# Designing a minibinder against a MarR family regulator

The target was a MarR family winged helix-turn-helix transcriptional regulator from Eubacteriales.

Target sequence: MNRKIEIIACEIENLITQIEEKQYSHNEEQFRQLLKENEIINFNQISITECHVISTIASIEKANGIAIAEKLRMTRGGISKIATRLMEKNLITTYKDESNQKKVFYTLTPLGEKVNIIHNQLHKENHKSLCNIASSYTLQEQDIILRFIKDLQNNNIKDSI

Starting binder: DIEREFREALRRARTPEEVILAQWDYYPARLMEAKARGDRRGTAEARERAYELVEAAQRLARQ

Modelled complex:
């Protein structure tokens, strides 16, 4: 039995737990302290999936349920439920096509745009941090790390979460 | 007029937090206006300013 192999597996499991815990609790506290007077959003009540839908609406022109579902590789019914929750939270609203008043599309409210900005900046910061970590390794080491990560992805490790 | 409101808010601001809050009212609004008129450069610039603002807010909150 190789003890290093078991340690690697355990540390991957620990890392997944740490990422989930750190991402929600740490960032929410910082934003609460800053945004007390700007209708602060309870970020714990906005799921990661909801943030992805918000970001998708911001990134595509004439975002309807079909377009969002296609981009995120989700069902149209799933998108409809998420959009309903986002509308209840006043993060998105609808608008009608200028040429066809019966076609309805989603757009961000001002509050939704603020959520989108915060979400995208956190992603940008996380991306930069990962790049800095990777840059401390040699090109050969980076190749090995990349292969390992791709092997994890190909074995559907994310399904166990 | 978001430009006039921003200038007035900055004139009243006494603390770094008040400056950040004035910018937080302004830059997301500027971003939405630029997107609505199809101004791609204005949108990108406002977005970058909004990102910088979030970074500044995080630094201030850690003091």
């Amino acid at each position: 039995m190789n003890r290093k192999i078991e340690i690697i597996a355990c540390e991957i499991e620990n890392l997944i737990t740490q990422i989930e815990e750190k991402q929600y609790s740490h960032n929410e506290e910082q934003f609460r302290q800053l945004l007390k007077e700007n209708e602060i959003i309870n970020f714990n009540q906005i799921s990661i999936t909801e943030c992805h839908v918000i970001s998708t609406i911001a990134s595509i022109e004439k975002a309807n349920g079909i377009a969002i579902a296609e981009k995120l590789r989700m069902t149209r019914g799933g998108i409809s439920k998420i959009a309903t929750r986002l509308m209840e939270k006043n993060l998105i609203t609808t608008y009608k096509d200028e040429s066809n008043q019966k076609k309805v599309f989603y757009t961000l409210t001002p509050l939704g745009e603020k959520v989108n900005i915060i979400h995208n900046q956190l992603h940008k910061e996380n991306h930069k941090s990962l790049c800095n970590i990777a840059s401390s390794y040699t090109l050969q080491e980076q190749d090995i790390i990349l292969r390992f990560i791709k092997d994890l992805q190909n074995n559907n490790i994310k399904d166990s979460i | 007029d978001i430009e006039r409101e921003f200038r007035e808010a900055l004139r009243r601001a006494r603390t770094p937090e008040e400056v950040i809050l004035a910018q937080w009212d302004y830059y997301p609004a500027r971003l939405m206006e630029a997107k609505a008129r199809g101004d791609r450069r204005g949108t990108a610039e406002a977005r970058e300013r909004a990102y910088e603002l979030v970074e500044a807010a995080q630094r201030l909150a850690r003091q």

All structures and binding effects here were computed rather than measured, and they may be mistaken.

## Round 1

The starting binder served as the template. Asp25 to Leu, in helix 2, replaced a salt bridge partner of target Lys114, and Gln58 to Ile, in helix 3, replaced a hydrogen-bond partner of target Gln30. In this binder, the pair was predicted to reduce binding. The variant could not be placed reliably, perhaps because neither hydrocarbon side chain could supply those polar bonds.

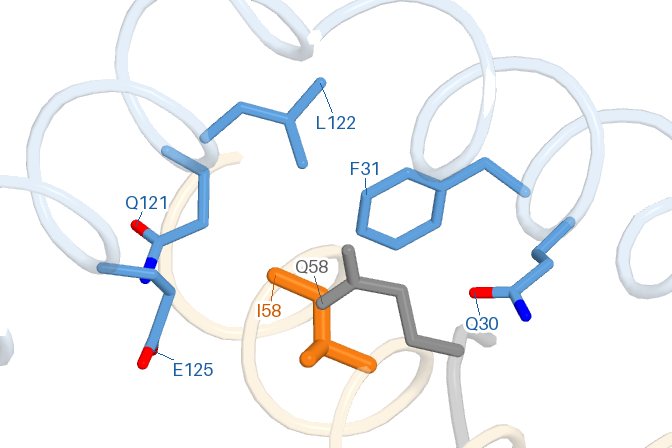
Gln58 to Ile near target Gln30, Phe31 and Glu125, with the old side chain gray, the new one orange and target residues blue. Only one of the repeated predictions is pictured each time, with dashes for its possible hydrogen bonds; some don't hold up in repeat predictions, and the text doesn't count them.

## Round 2

Ala50 to Val enlarged a helix 3 residue touching target Ile117, while Gln58 to Thr shortened the partner of Gln30. The variant seemed, in the prediction, to bind far less strongly than the template. Its position was uncertain. Both new residues branch at the beta carbon, which may have strained the helix.

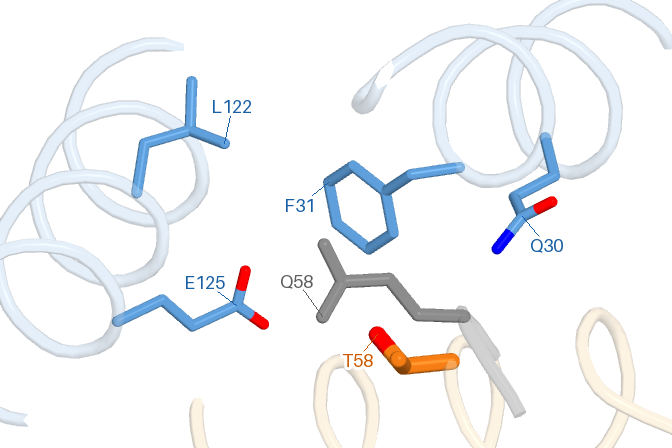
Gln58 to Thr near target Gln30, Phe31 and Glu125.

## Round 3

Trp24 to Phe shrank a helix 2 ring lying against target Leu35, Lys114, Ile117 and Ile118, and Ala50 to Met lengthened the residue beside Ile117. According to the model, these substitutions likely enhanced binding greatly, and they entered the template.

Phe24 exchanged target Leu35 for Leu34 and kept the other partners, while Met50 reached Glu113, Lys114 and Ile117. A smaller ring and a longer, flexible neighbor may have fitted this largely nonpolar patch better, though their contributions could not be separated.

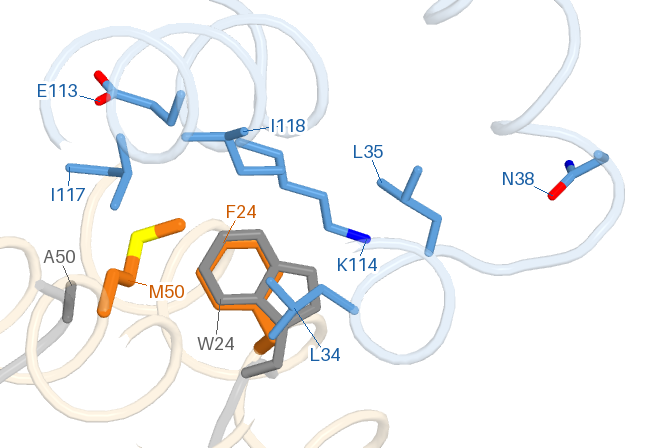
Trp24 to Phe and Ala50 to Met near target Leu34, Lys114, Ile117 and Ile118.

## Round 4

Phe24 to Glu altered that ring, and Leu31 to Arg altered a helix 2 contact with target Glu113. Arg47 to Asn replaced a helix 3 residue that formed a salt bridge with Glu113 and touched Ile117. In this binder, the three sharply reduced predicted binding. No dependable arrangement emerged. Burying a carboxylate among hydrophobic residues and losing the salt bridge were both plausible costs.

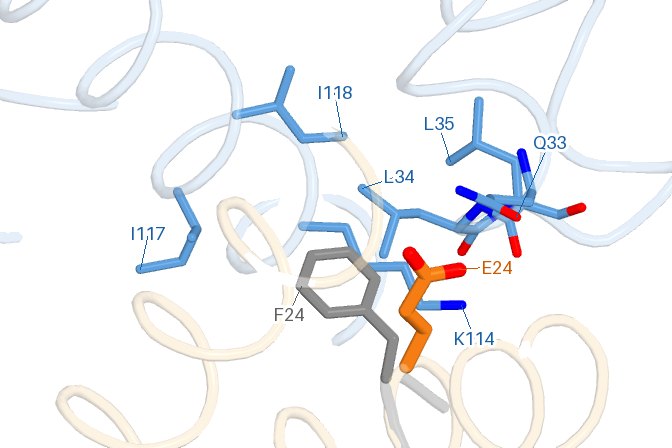
Phe24 to Glu, with the variant laid onto the earlier design's pose, near target Leu34, Lys114 and Ile118.

## Round 5

Leu21 to Ile changed a helix 2 contact with target Leu34 and Leu35. With it came Phe24 to Tyr, beside target Ile117 and Ile118, and Arg47 to Gln, at the Glu113 salt bridge. This variant appeared to bind much less strongly than the template in the computation. It had no well-defined placement. The tyrosine hydroxyl may have lacked a partner, and glutamine could not replace arginine's charge.

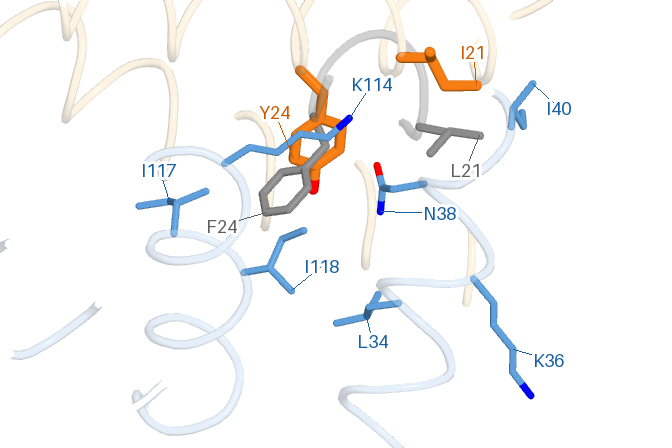
Phe24 to Tyr and Leu21 to Ile near target Leu34, Ile40 and Ile118.

## Round 6

Phe24 to Gln removed the ring from the same patch, and Glu55 to Asp shortened a helix 3 residue that grazed target Gln121 and Lys124. From what the model said, the pair likely diminished binding severely. The complex was again unresolved. Since Glu55 had made so little contact, the polar residue at 24 was the likelier cause.

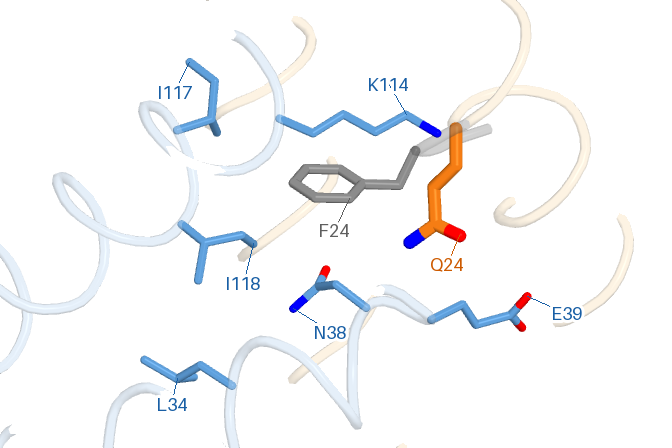
Phe24 to Gln near target Leu34, Lys114, Ile117 and Ile118.

## Round 7

In helix 2, Glu17 to Gln neutralized a residue touching target Gln33, and Pro28 to Thr changed one against Pro110 and Lys114. In helix 3, Ala57 to Met enlarged a residue that met target Gln33 and Leu34, with a backbone hydrogen bond to Gln33. In this binder, the set boosted predicted binding and was carried forward.

Gln17 brushed target Leu34, Thr28 kept proline's partners, and Met57 lightly touched Phe31, Leu34, Leu35 and Ile40. The binder's Leu21 shifted to target Asn38 and Ile40. Wider hydrophobic coverage may have helped, as may removing a proline from a helix.

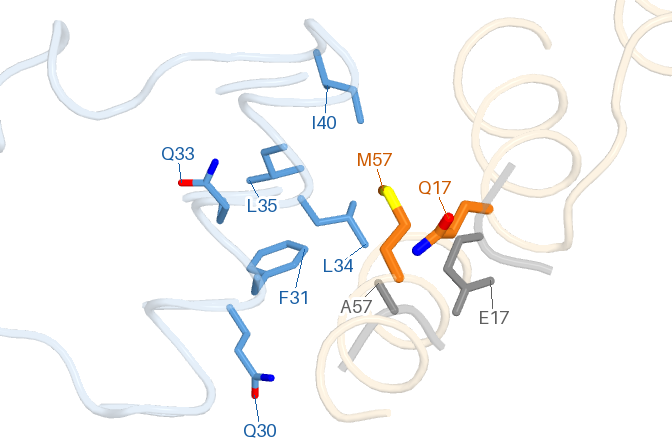
Ala57 to Met and Glu17 to Gln near target Phe31, Gln33, Leu34 and Ile40.

## Round 8

Lys35 to Leu replaced a helix 2 residue with a salt bridge to target Glu113 and hydrogen bonds to Thr107 and the Leu108 backbone. Tyr51 to Gln replaced a helix 3 ring that covered target Ile117, Asn120 and Gln121 and hydrogen-bonded to Asn120. The modelled variant seemed to bind far more weakly than the template. Leu35 only skimmed target Glu113, and Gln51 retained just Ile117, so lost polar bonds and ring packing probably explained the decline.

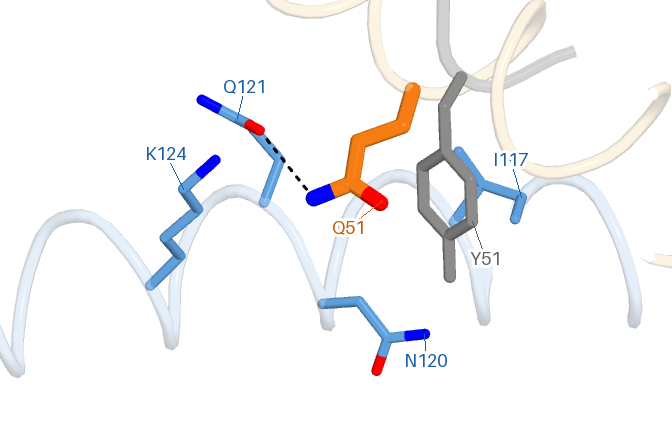
Tyr51 to Gln near target Ile117, Asn120 and Gln121.

## Round 9

Met50 to Thr shortened the residue against target Lys114 and Ile117. Gln58 to Tyr changed one that now touched target Phe31 and hydrogen-bonded to Glu125. The model indicated that binding likely diminished greatly. Thr50 reached only target Ile117, while Tyr58 met Phe31 and Leu122 without the hydrogen bond. The added ring apparently could not offset those losses.

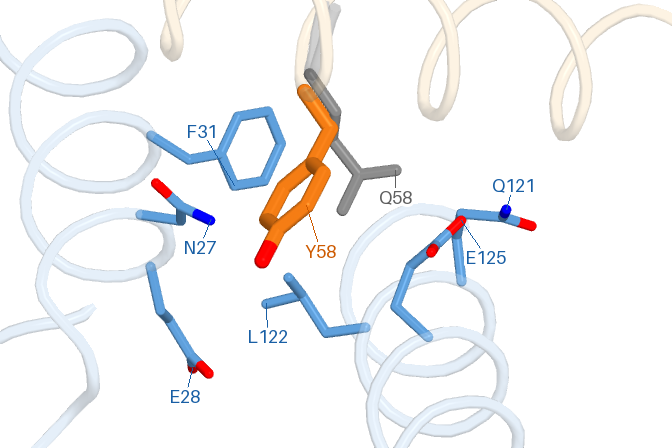
Gln58 to Tyr near target Phe31, Leu122 and Glu125.

## Round 10

Lys35 to Leu was tried again at its polar site, with Gln58 to Met at the bond to target Glu125 and Val54 to Leu at a helix 3 contact with Phe31 and Gln121. In this binder, the combination was expected to reduce binding steeply.

Leu54 gained target Ile117 and Ile118, but the binder's Phe24 lost Ile118, suggesting competition for space. Met58 touched target Glu125 without a hydrogen bond, and Leu35 again gave up lysine's bonds. Extra hydrophobic bulk seemed a poor exchange for these polar anchors.

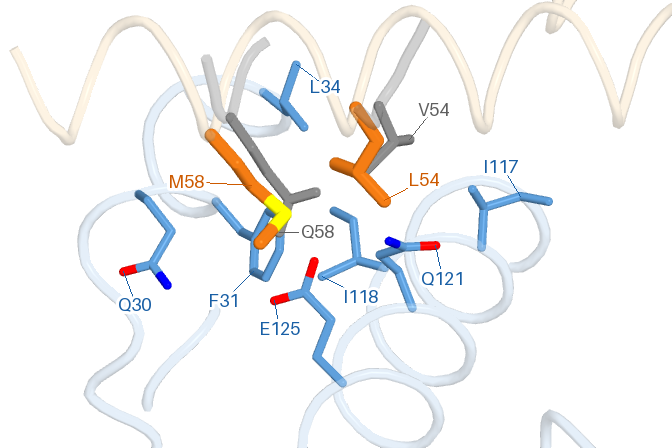
Val54 to Leu and Gln58 to Met near target Phe31, Ile118 and Glu125.

## Round 11

Leu21 to Ile changed the contact with target Asn38 and Ile40, and Phe24 to Ile the contact with Lys114 and Ile118. Ala61 to Gly removed a helix 3 methyl group nestled against target Gln30, Phe31 and Leu34. The variant appeared, by prediction, to bind less strongly than the template. Ile21 merely grazed target Gln33 and Leu34, Ile24 kept only Lys114, and Gly61 held no lasting contact. Packing had thinned at all three sites, the probable reason.

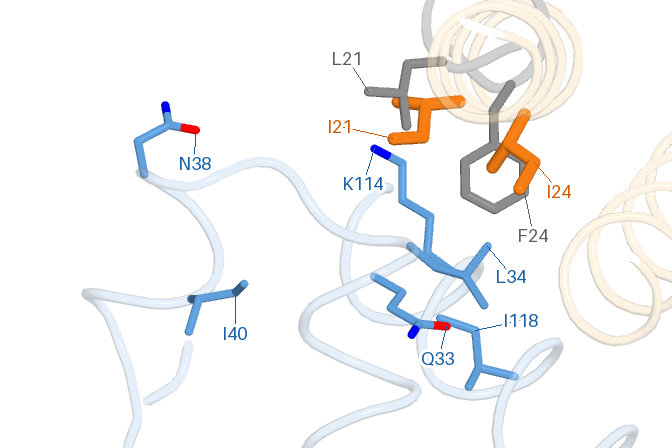
Phe24 to Ile and Leu21 to Ile near target Leu34, Ile40, Lys114 and Ile118.

## Round 12

In helix 2, Asp25 to Asn neutralized the partner of target Lys114, Thr28 to Gly removed a side chain against Pro110 and Lys114, and Met32 to Glu changed one against Thr109 and Pro110. From what the model said, these likely diminished binding. Asn25 kept a hydrogen bond to target Lys114, but Gly28 lost steady contact. Glu32 still touched target Pro110 but lay near Glu113, where like charges probably repelled.

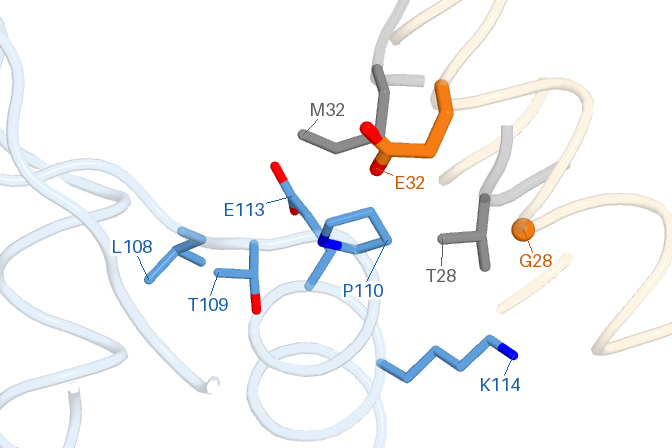
Met32 to Glu and Thr28 to Gly near target Pro110, Glu113 and Lys114.

## Round 13

Gln58 to Glu put a charge on the hydrogen-bond partner of target Glu125, and Arg62 to Gly removed a helix 3 side chain resting on Asn27. In this binder, the two reduced predicted binding. Glu58 faced the like charge of target Glu125, Gly62 made no stable contact, and the binder's Ala61 lost Phe31 and Leu34. This end of the helix had probably loosened.

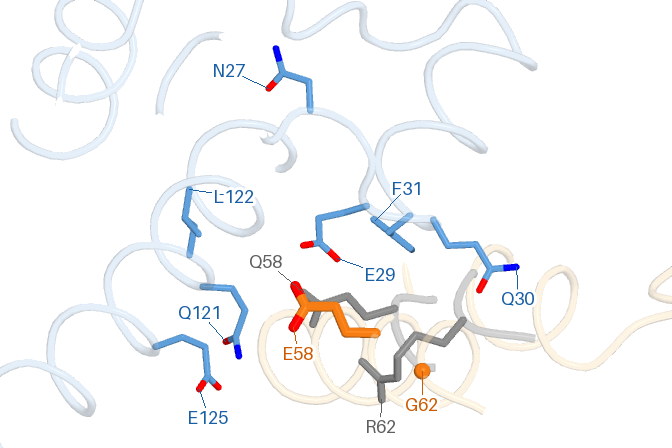
Gln58 to Glu and Arg62 to Gly near target Asn27, Phe31 and Glu125.

## Round 14

Leu21 to His changed the residue against target Asn38 and Ile40, and Met32 to His the one against Thr109 and Pro110. The computed variant seemed to bind less strongly than the template. His21 hydrogen-bonded to target Asn38 but left Ile40, and His32 kept only Pro110. The polar rings may have fitted these loop surfaces less well than nonpolar chains.

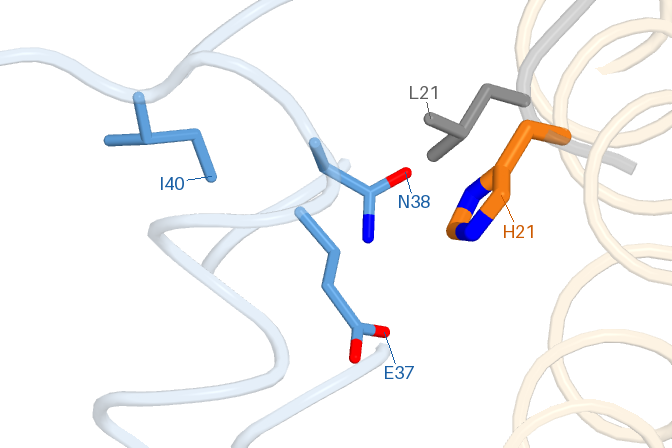
Leu21 to His near target Asn38 and Ile40.

## Round 15

Leu21 to Val trimmed the contact with target Asn38 and Ile40, while Glu55 to Arg reversed the charge of a residue now hydrogen-bonded to Gln121. According to the model, the pair likely enhanced binding, and the variant became the template.

Val21 kept both partners, and the binder's Phe24 and Met57 settled against target Ile40, perhaps using the freed space. Arg55 retained the hydrogen bond and also lay along target Gln121. Its positive charge may have suited nearby Glu125, which Glu55 had approached in several variants.

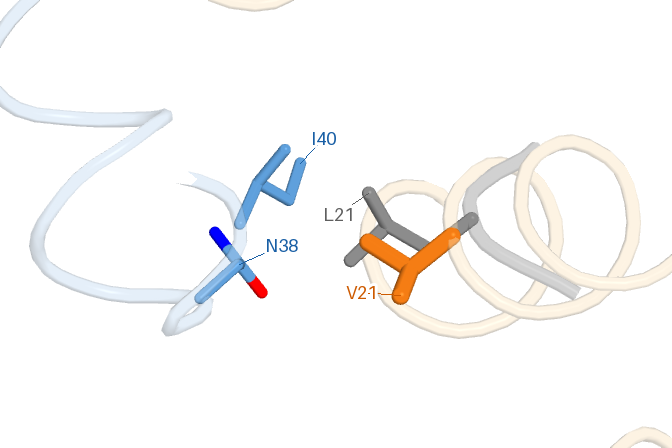
Leu21 to Val near target Asn38 and Ile40.

## Round 16

Thr28 to Gln lengthened the residue against target Pro110 and Lys114, and Arg55 to Ser shortened the partner of Gln121. In this binder, the pair was predicted to reduce binding sharply. Gln28 added a hydrogen bond to the target Pro110 backbone, but Ser55 scarcely reached Gln121, and the binder's Val21 and Phe24 both lost Ile40. Those losses apparently outweighed the new bond.

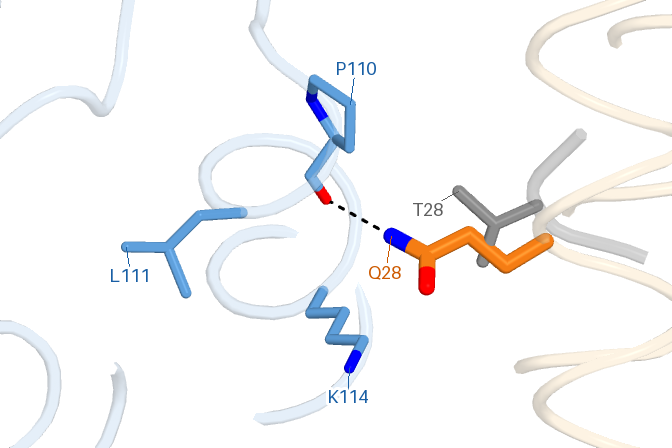
Thr28 to Gln near target Pro110 and Lys114.

## The final design and the target's preferences

The best design came from round 15 and was predicted to bind far more strongly than the start. It had gained Gln17, Val21, Phe24, Thr28, Met50, Arg55 and Met57.

Final binder: DIEREFREALRRARTPQEVIVAQFDYYTARLMEAKARGDRRGTAEARERMYELVRAMQRLARQ

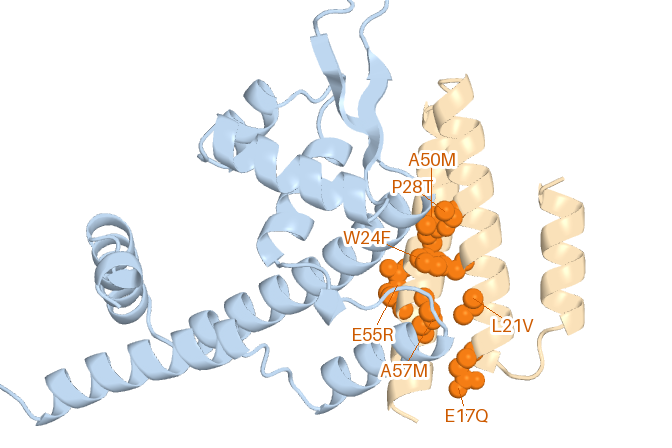
The final complex, with the target pale blue, the binder pale orange and side chains differing from the start as orange spheres.

Because substitutions always came in groups, single-position preferences remained inferences. The predictions favored a hydrophobic center: Phe24 against target Ile40, Lys114 and Ile118, Met50 and Tyr51 over Ile117, and Met57 by Phe31 and Leu34. Compact Val21, Thr28, Val54 and Ala61 fitted around them, with Met32 on target Pro110.

Around this center, they favored matched polar partners: binder Asp25 for target Lys114, Lys35 and Arg47 for Glu113, Tyr51 for Asn120, Arg55 for Gln121, and Gln58 for Glu125. They disfavored polar residues at binder position 24, acids facing target Glu113 or Glu125, glycine at packing sites, and hydrocarbon side chains in place of salt bridges or hydrogen bonds.